# A nanobody interface on a DUF1905 domain

The site on this DUF1905 domain-containing protein from Actinomycetes posed a problem of mixed chemistry. Exposed aromatic, methionine and proline side chains lay among acidic and basic ones, so a binder had to cover nonpolar surface without stranding nearby charges. All structures and binding outcomes described here were computed, and none was measured in an experiment.

Target sequence: MPATDKPVQEMDTTFTSQIETDGAFATFLTVPGSAELFGTRRPVKVGGTIDGHPFTATLMPSGEGPHWLPIKAALKKAVGKDKGDEVTVHLQQRLS

Starting nanobody (VHH): QVQLVESVGGLVQPGDSLRLSCAASGPNFGKYLMAWFRQVPGKEREFVSHIWFRDATYYADSVEGRFTISRDSAKRTVYLQMNTLAPEDTAAYYCAALDYEDADDFYEGGFASWGQGTLVTVSS

In silico complex, binder last:
């Protein structure tokens, strides 16, 4: 928590979502109800697990819709799933 | 890290419009979330607007309806069109960029790249 004044916030939110892609840019999930959950449509950094595999990510705003949770290549490989597959996400910490 | 350079700001009258631009250098312009922030001396830097791919935009309540963020990927440039300017909009305006693949927690809101800022003055 070096330069930021904001403490880590514990959370315990679980949802399922399908892996999506958008051209060559991103493999991602939507985070249902995220604007209400986090109280913002700005980027939010989170940590938790996807199918039991630990991750951190910056949830990216999608305009008026839910945030996108980008899935980095290493995490996608570890989870062993691809576009159209459903995963279980457990959000355990809000880091920003 | 991407390098960001804002256009020259200006001195304008209330009710005027001004367009700021921010030129980004570096690869992968299209993957950055680009944002504008502003700061009045002695106050905290405040969020103005951001844009991500597919033109996903968001605005602070104080500017929504008056300001429009946009971008031109061919020119690697993000814009802030500021209409109906008021003395309360006087500030240094900063362009910032966030790469969602770069998870550096040390920067405000994850924005690791910032421009030098440009002054916009709306006379009273």
């Amino acid at each position: 928590m070096p330069a930021t004044d904001k403490p880590v916030q514990e959370m315990d939110t679980t949802f399922t979502s399908q892996i999506e892609t958008d051209g060559a840019f991103a493999t991602f999930l939507t985070v249902p109800g995220s604007a209400e959950l986090f109280g913002t449509r700005r980027p939010v950094k989170v940590g938790g697990t996807i199918d039991g595999h630990p991750f951190t990510a910056t949830l990216m705003p999608s305009g008026e819709g839910p945030h996108w949770l980008p899935i980095k290549a290493a995490l996608k490989k570890a989870v062993g799933k691809d576009k159209g597959d459903e995963v279980t996400v457990h959000l355990q910490q809000r880091l920003s | 890290q991407v390098q960001l350079v804002e256009s020259v700001g200006g001195l304008v009258q209330p009710g005027d419009s001004l367009r700021l631009s921010c030129a980004a250098s570096g690869p992968n312009f299209g993957k950055y979330l680009m944002a504008w922030f502003r700061q009045v001396p002695g106050k905290e830097r405040e969020f103005v607007s951001h844009i991500w791919f597919r033109d996903a935009t968001y605005y602070a309540d104080s500017v929504e309806g008056r300001f429009t963020i946009s971008r031109d990927s061919a020119k690697r440039t993000v814009y802030l069109q500021m209409n109906t300017l008021a003395p309360e909009d006087t500030a240094a305006y900063y362009c910032a960029a966030l790469d969602y693949e770069d998870a550096d927690d040390f920067y405000e809101g994850g924005f690791a790249s910032w421009g030098q800022g440009t002054l916009v003055t709306v006379s009273s």

Residues were numbered sequentially along each chain, not by an antibody scheme. Each mutant was compared with the parent, meaning the best design up to that point. Substitutions were always in the binder, and target residues are labelled as such.

## The CDR3 edge

The first mutant combined Y100→P with D104→G, and its predicted binding was reduced. Y100 had rested against target M60 and P70, whereas proline made no lasting contact. Position 104 remained peripheral, and binder R54 lost its salt bridge to target D22. Removing the aromatic ring probably contributed, although both substitutions could also have altered the loop's shape.

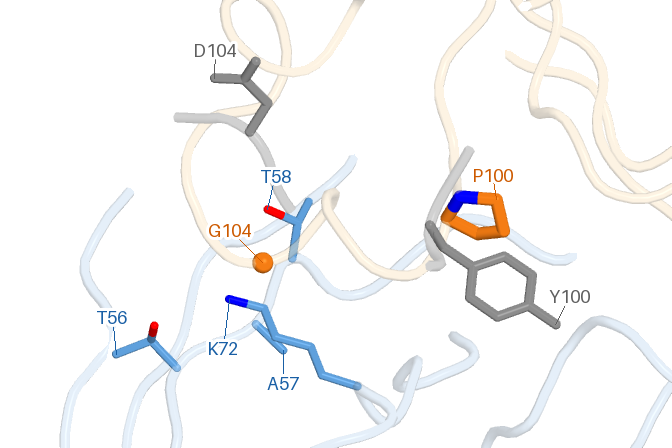
Y100→P and D104→G near target T56, A57, T58 and K72, with the parent overlaid on the new pose (old side chains gray, new ones orange, target residues blue). Dashes in these pictures mark polar contacts in a single prediction; some don't hold up in repeat predictions, and the text doesn't count them.

D104→K with D105→N gave a poorer predicted binder. Both aspartates had only grazed target K45. The lysine did likewise, and the asparagine made no stable contact. Contacts appeared elsewhere, including binder F106 against target T58, but making the loop more positive beside a target lysine may have outweighed them.

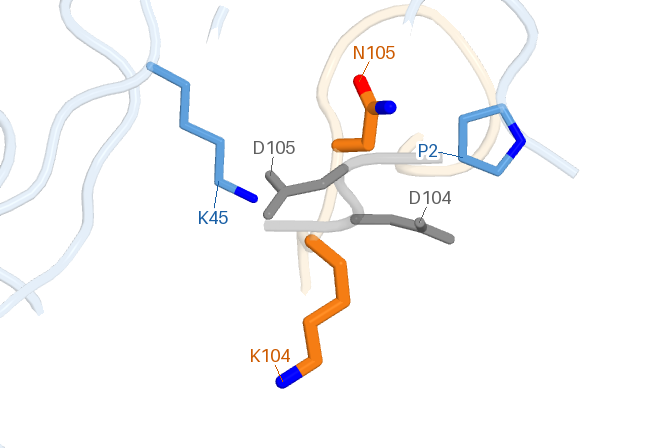
D104→K and D105→N with target P2 and K45.

## CDR2 and the surface around target M60

With Y58→R and L98→P, predicted binding was greatly reduced, and the complex could not be modelled reliably. Y58 had lain against target R41 and R42, and L98 against target P43 and M60. An arginine facing arginines and a proline constraining CDR3 were both plausible causes.

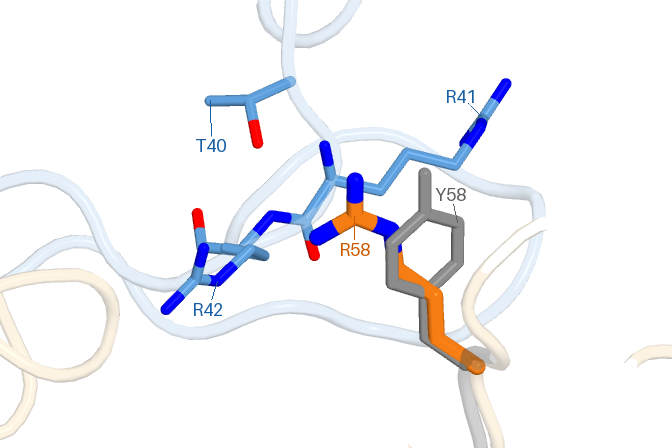
Y58→R near target T40, R41 and R42, with the mutant overlaid on the parent's pose.

The mutant carrying H50→M and W52→Y was a much better predicted binder and became the parent. H50 had contacted target P61, while methionine met target M60. Y52 kept the tryptophan's contacts with target M60 and W68, reached target P61 and hydrogen-bonded to its backbone. Nearby, binder R54 exchanged its salt bridge with target D22 for a backbone hydrogen bond, and binder framework residue D61 paired with target R42. Tyrosine seemed to suit a nonpolar patch with an exposed backbone carbonyl, but its share of the gain could not be separated from the methionine's.

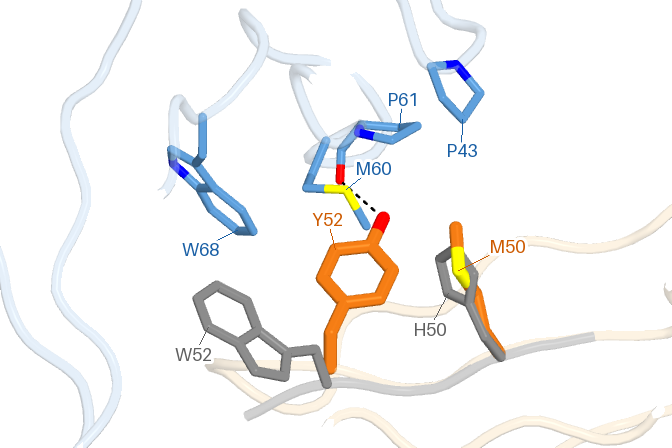
H50→M and W52→Y with target P43, M60, P61 and W68, the parent being overlaid on the new pose.

Y52→R together with Y107→A sharply reduced predicted binding and left no dependable model of the complex. The pair removed the ring lying on target M60, P61 and W68 and another lying on target P43. A charged, flexible arginine was presumably a poor match for the first of these patches.

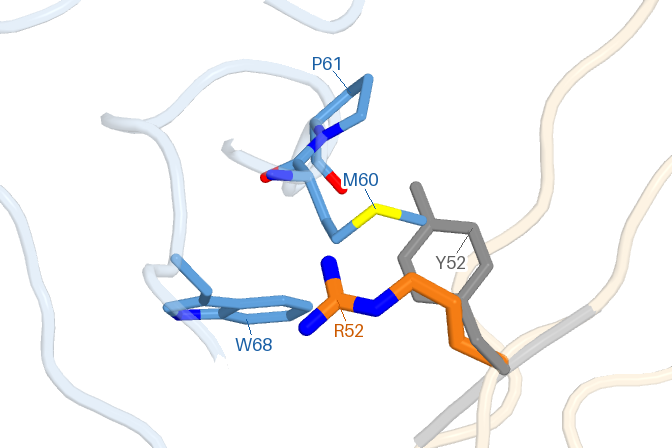
Y52→R near target M60, P61 and W68, with the mutant overlaid on the parent's pose.

Y52→W paired with F106→V produced a far poorer predicted binder. Tryptophan retained the tyrosine's partners, including the hydrogen bond to the target P61 backbone, and valine still touched target T58 and M60 as phenylalanine had. The contacts alone did not explain the loss.

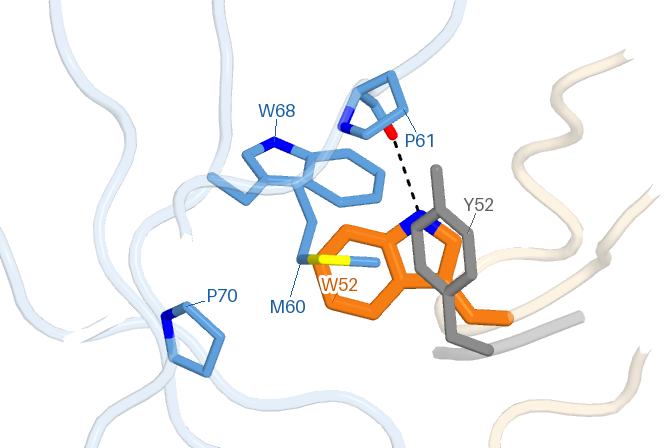
Y52→W with target M60, P61, W68 and P70.

After Y58→M and F106→L, predicted binding was essentially unchanged, and the parent was retained. Methionine lost the tyrosine's hydrogen bond and contact with target R42 but still covered target P43 and P61. Leucine preserved the contacts with target T58 and M60. Sizeable nonpolar side chains therefore appeared adequate at both positions, at least in combination.

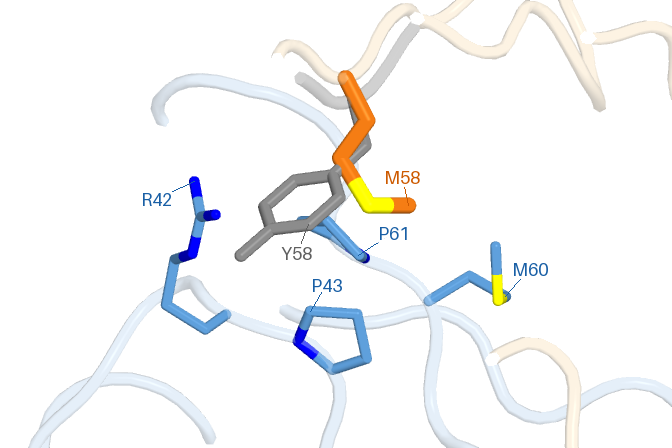
Y58→M with target R42, P43, M60 and P61.

Predicted binding was reduced by K31→R with Y58→T. Arginine met target F25 just as lysine had, but threonine reached only target P61, giving up R42 and P43. Binder Y52 also lost its hydrogen bond and its contact with target W68. Compared with methionine, threonine may have been too short to cover both prolines.

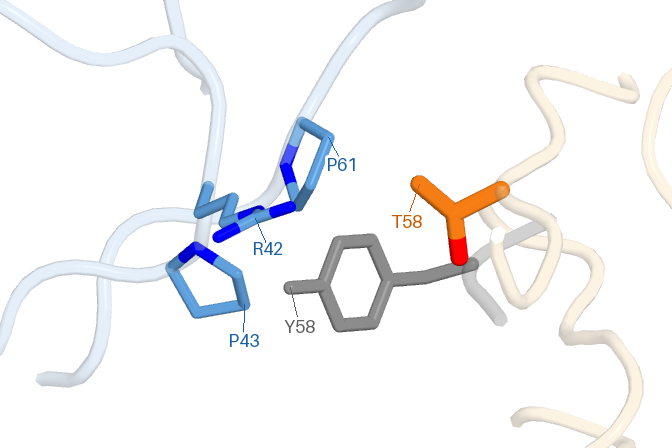
Y58→T with target R42, P43 and P61.

Y52→N with F106→V yielded a much poorer predicted binder, for which no reliable pose emerged. Asparagine could donate a hydrogen bond but offered little surface to target M60, P61 and W68. The valine, present in an earlier unfavorable mutant too, may have added to the loss.

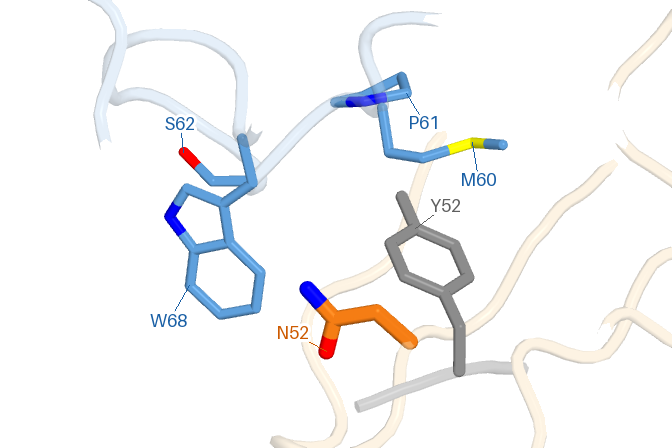
Y52→N with target M60, P61, S62 and W68.

## CDR1, CDR2 and the target's aromatic residues

A large reduction in predicted binding followed G30→L with A56→F. Glycine had skimmed target F25, and leucine held no contact. Phenylalanine kept the alanine's contact with target W68 and extended to target S62 and G63, while binder Y107 left target P43. The larger ring may have crowded this edge, so that touching more residues did not mean a closer fit.

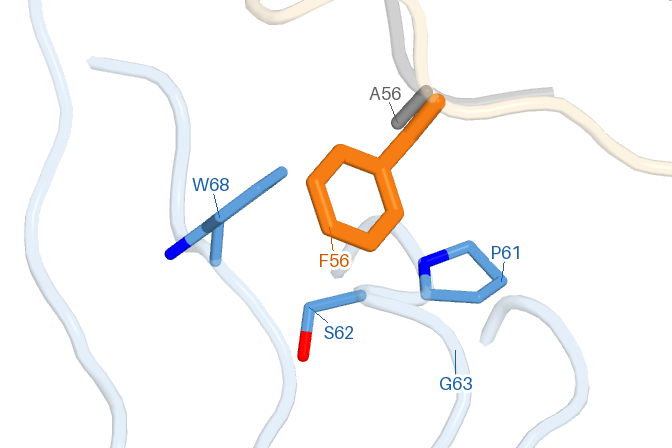
A56→F with target P61, S62, G63 and W68.

The N28→K, F53→H mutant was a far poorer predicted binder, and its pose shifted. Lysine lost the asparagine's contact with target F25. F53 had spanned target D22, A26, F28, M60 and W68. Histidine gave up target A26 and M60 and moved toward target G23 and F25, hydrogen-bonding to the latter's backbone. That bond apparently did not make up for the nonpolar contacts lost.

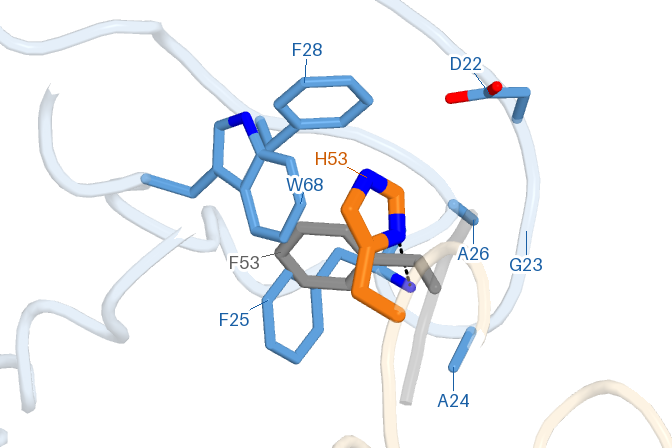
F53→H with target D22, G23, A24, F25, A26, F28 and W68.

## CDR3 and its neighbors across the target's strands

G30→R with A103→I improved predicted binding, and both were carried forward. Arginine, like glycine, only brushed target F25. Alanine had made marginal contact with target K72, whereas isoleucine settled against target M60 and P70. Binder D104 also gained hydrogen bonds to target T58. The added nonpolar contact was the likelier source of the gain, although neither substitution was tested alone.

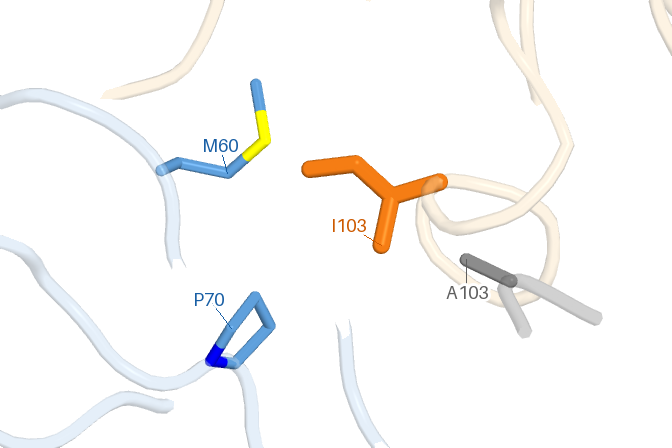
A103→I with target M60 and P70.

Y100→K and D104→N made a poorer predicted binder. Y100 had contacted target A26 and P70 and hydrogen-bonded to the backbone of target T27 and I71. Lysine instead touched target F25 and formed a salt bridge with target D22. Asparagine kept hydrogen bonding to target T58 but lost the aspartate's salt bridge to target K72. The new ion pair seemed not to repay the loss of the ring and the original pair.

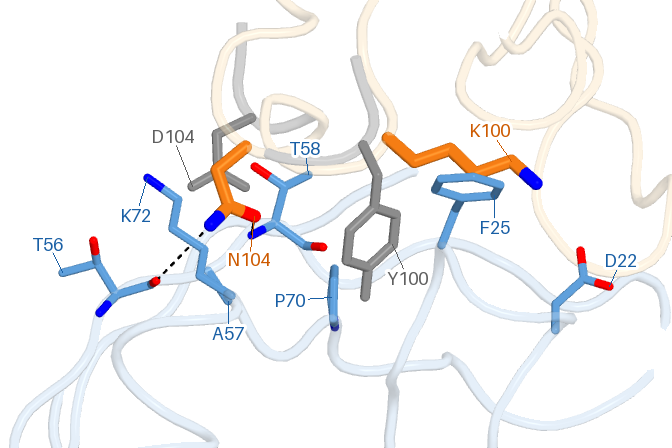
Y100→K and D104→N with target D22, F25, T56, A57, T58, P70 and K72.

Predicted binding was strongly reduced with Y52→F and I103→S. Phenylalanine stayed on target M60 and P61 but lost target W68 and, lacking a hydroxyl, the backbone hydrogen bond. Serine kept neither of the isoleucine's contacts with target M60 and P70. Both substitutions thus thinned the interface around the same methionine.

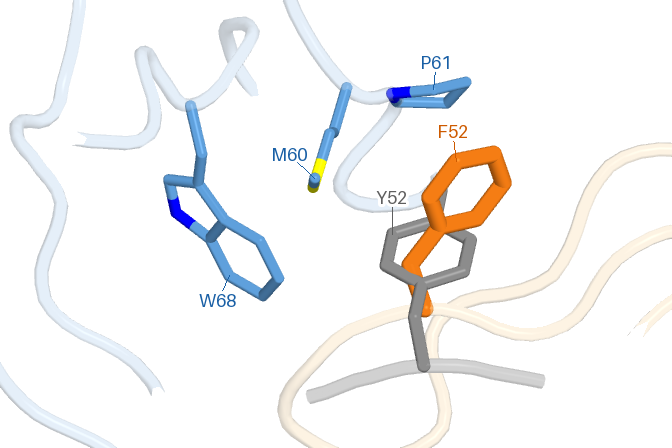
Y52→F with target M60, P61 and W68.

Y107→T with A112→D gave a better predicted binder, which became the parent. Y107 had only glancing contact with target M1 and P43, threonine had no persistent partner, and position 112 had none before or after. The effect was probably indirect, through the shape of CDR3. Binder I103 left target P70 and gained a backbone hydrogen bond to target K72, while binder D104 formed a salt bridge with target K45.

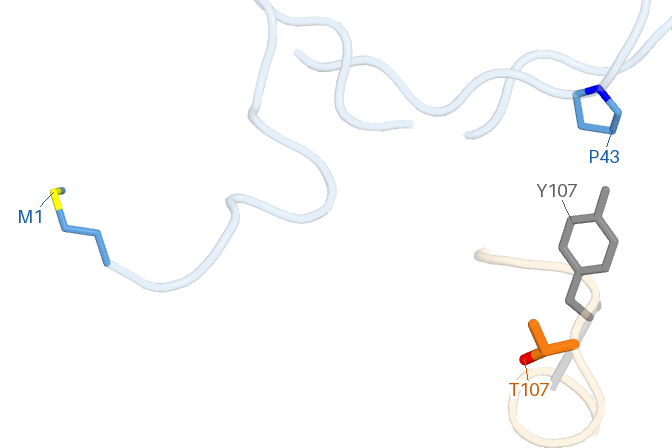
Y107→T with target M1 and P43.

The mutant with L33→S and Y100→G was a much poorer predicted binder. L33 had lightly touched target M60, Y100 had covered target F25 and A26, and neither replacement held a contact. Binder E101 and I103 also lost interactions with target K72 and A73, suggesting that the smaller residues unsettled the neighboring stretch of CDR3.

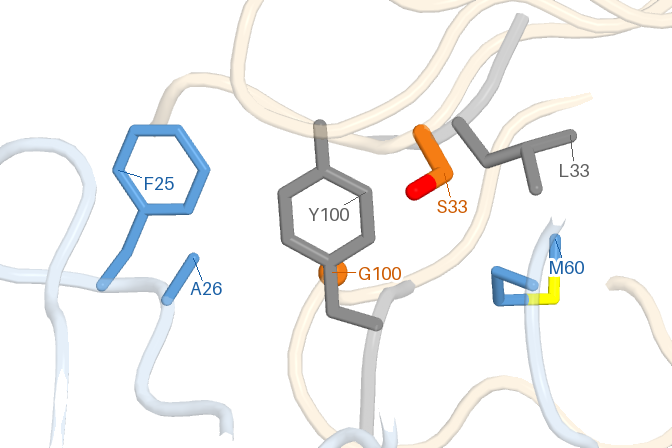
L33→S and Y100→G with target F25, A26 and M60.

N28→R combined with Y100→F reduced predicted binding. Arginine, like lysine earlier, lost target F25. Phenylalanine kept target A26 but traded F25 for M60 and P70, and binder R54 lost its salt bridge to target E20 and backbone hydrogen bond to target D22. A ring at position 100 did not by itself preserve the arrangement, though the arginine may have been responsible.

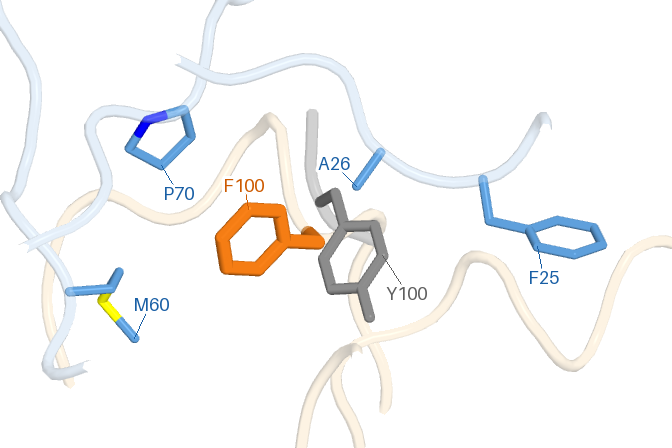
Y100→F with target F25, A26, M60 and P70.

## The contacts at target M60 and P61

Y52→I with F106→Y left predicted binding greatly reduced. Isoleucine touched target M60 and W68 but lost P61 and the hydrogen bond. Tyrosine at 106 kept only target P43, abandoning T58 and M60. Its hydroxyl may have been hard to accommodate where phenylalanine and leucine had fitted.

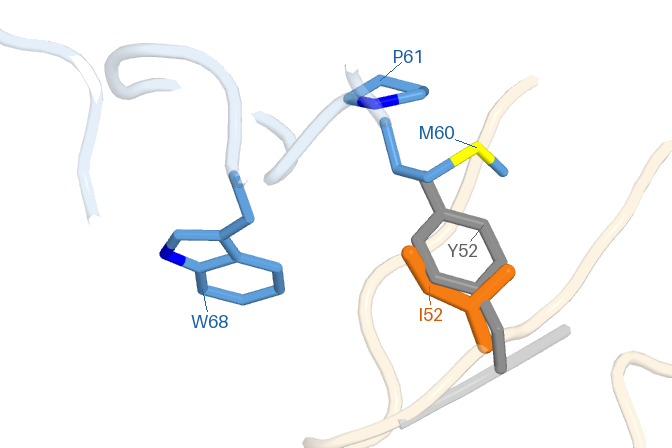
Y52→I with target M60, P61 and W68.

N28→D with Y52→F resulted in a poorer predicted binder. Aspartate still touched target F25, and phenylalanine retained target M60, P61 and W68 but not the backbone hydrogen bond. Binder D104 also lost its salt bridge to target K45. Both F52 mutants lacked that hydrogen bond and fell below their parents, consistent with a useful role for the tyrosine hydroxyl.

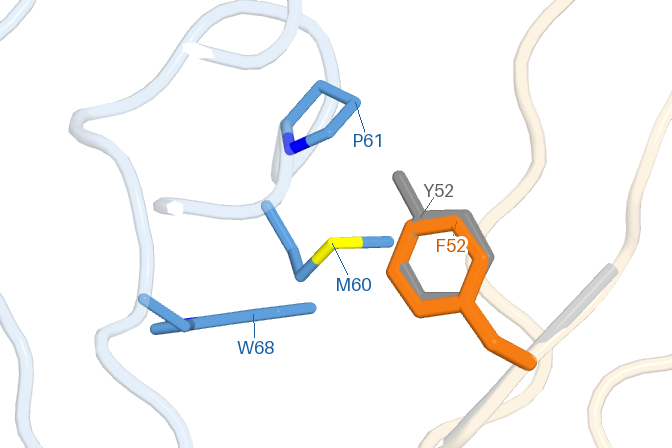
Y52→F with target M60, P61 and W68.

## What the target favored

The best design carried G30→R, H50→M, W52→Y, A103→I, Y107→T and A112→D. It was a far better predicted binder than the starting nanobody, and its interface was modelled with confidence.

Final sequence: QVQLVESVGGLVQPGDSLRLSCAASGPNFRKYLMAWFRQVPGKEREFVSMIYFRDATYYADSVEGRFTISRDSAKRTVYLQMNTLAPEDTAAYYCAALDYEDIDDFTEGGFDSWGQGTLVTVSS

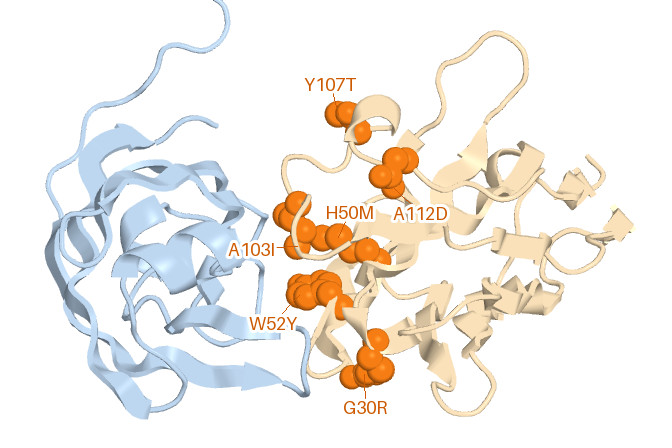
The final complex, with the target pale blue, the binder pale orange and side chains differing from the start shown as orange spheres.

Because substitutions came in pairs, preferences at single positions remained inferences. The predictions favored a nonpolar center around target M60. Binder Y52 covered target M60, P61 and W68 while hydrogen-bonding to the P61 backbone, and every mutant replacing it fared worse. F53 bridged target F28, M60 and W68, and I103 added aliphatic contact with M60. Positions 58 and 106 favored large side chains with nonpolar surface: tyrosine or methionine at 58 over target P43 and P61, and phenylalanine or leucine at 106 against target T58 and M60.

At the rim, the predictions favored Y100, N28 and K31 against target F25 and a small residue at 56. They also favored complementary charges, with binder R30 and R54 facing target D22 and E20, and binder D61 and D104 facing target R42 and K45. They argued against shrinking positions 58, 100, 103 or 106 to small residues, introducing polar groups at 53 or 106, adding bulk at 56, and placing positive charge at 28, 52, 58 or 104.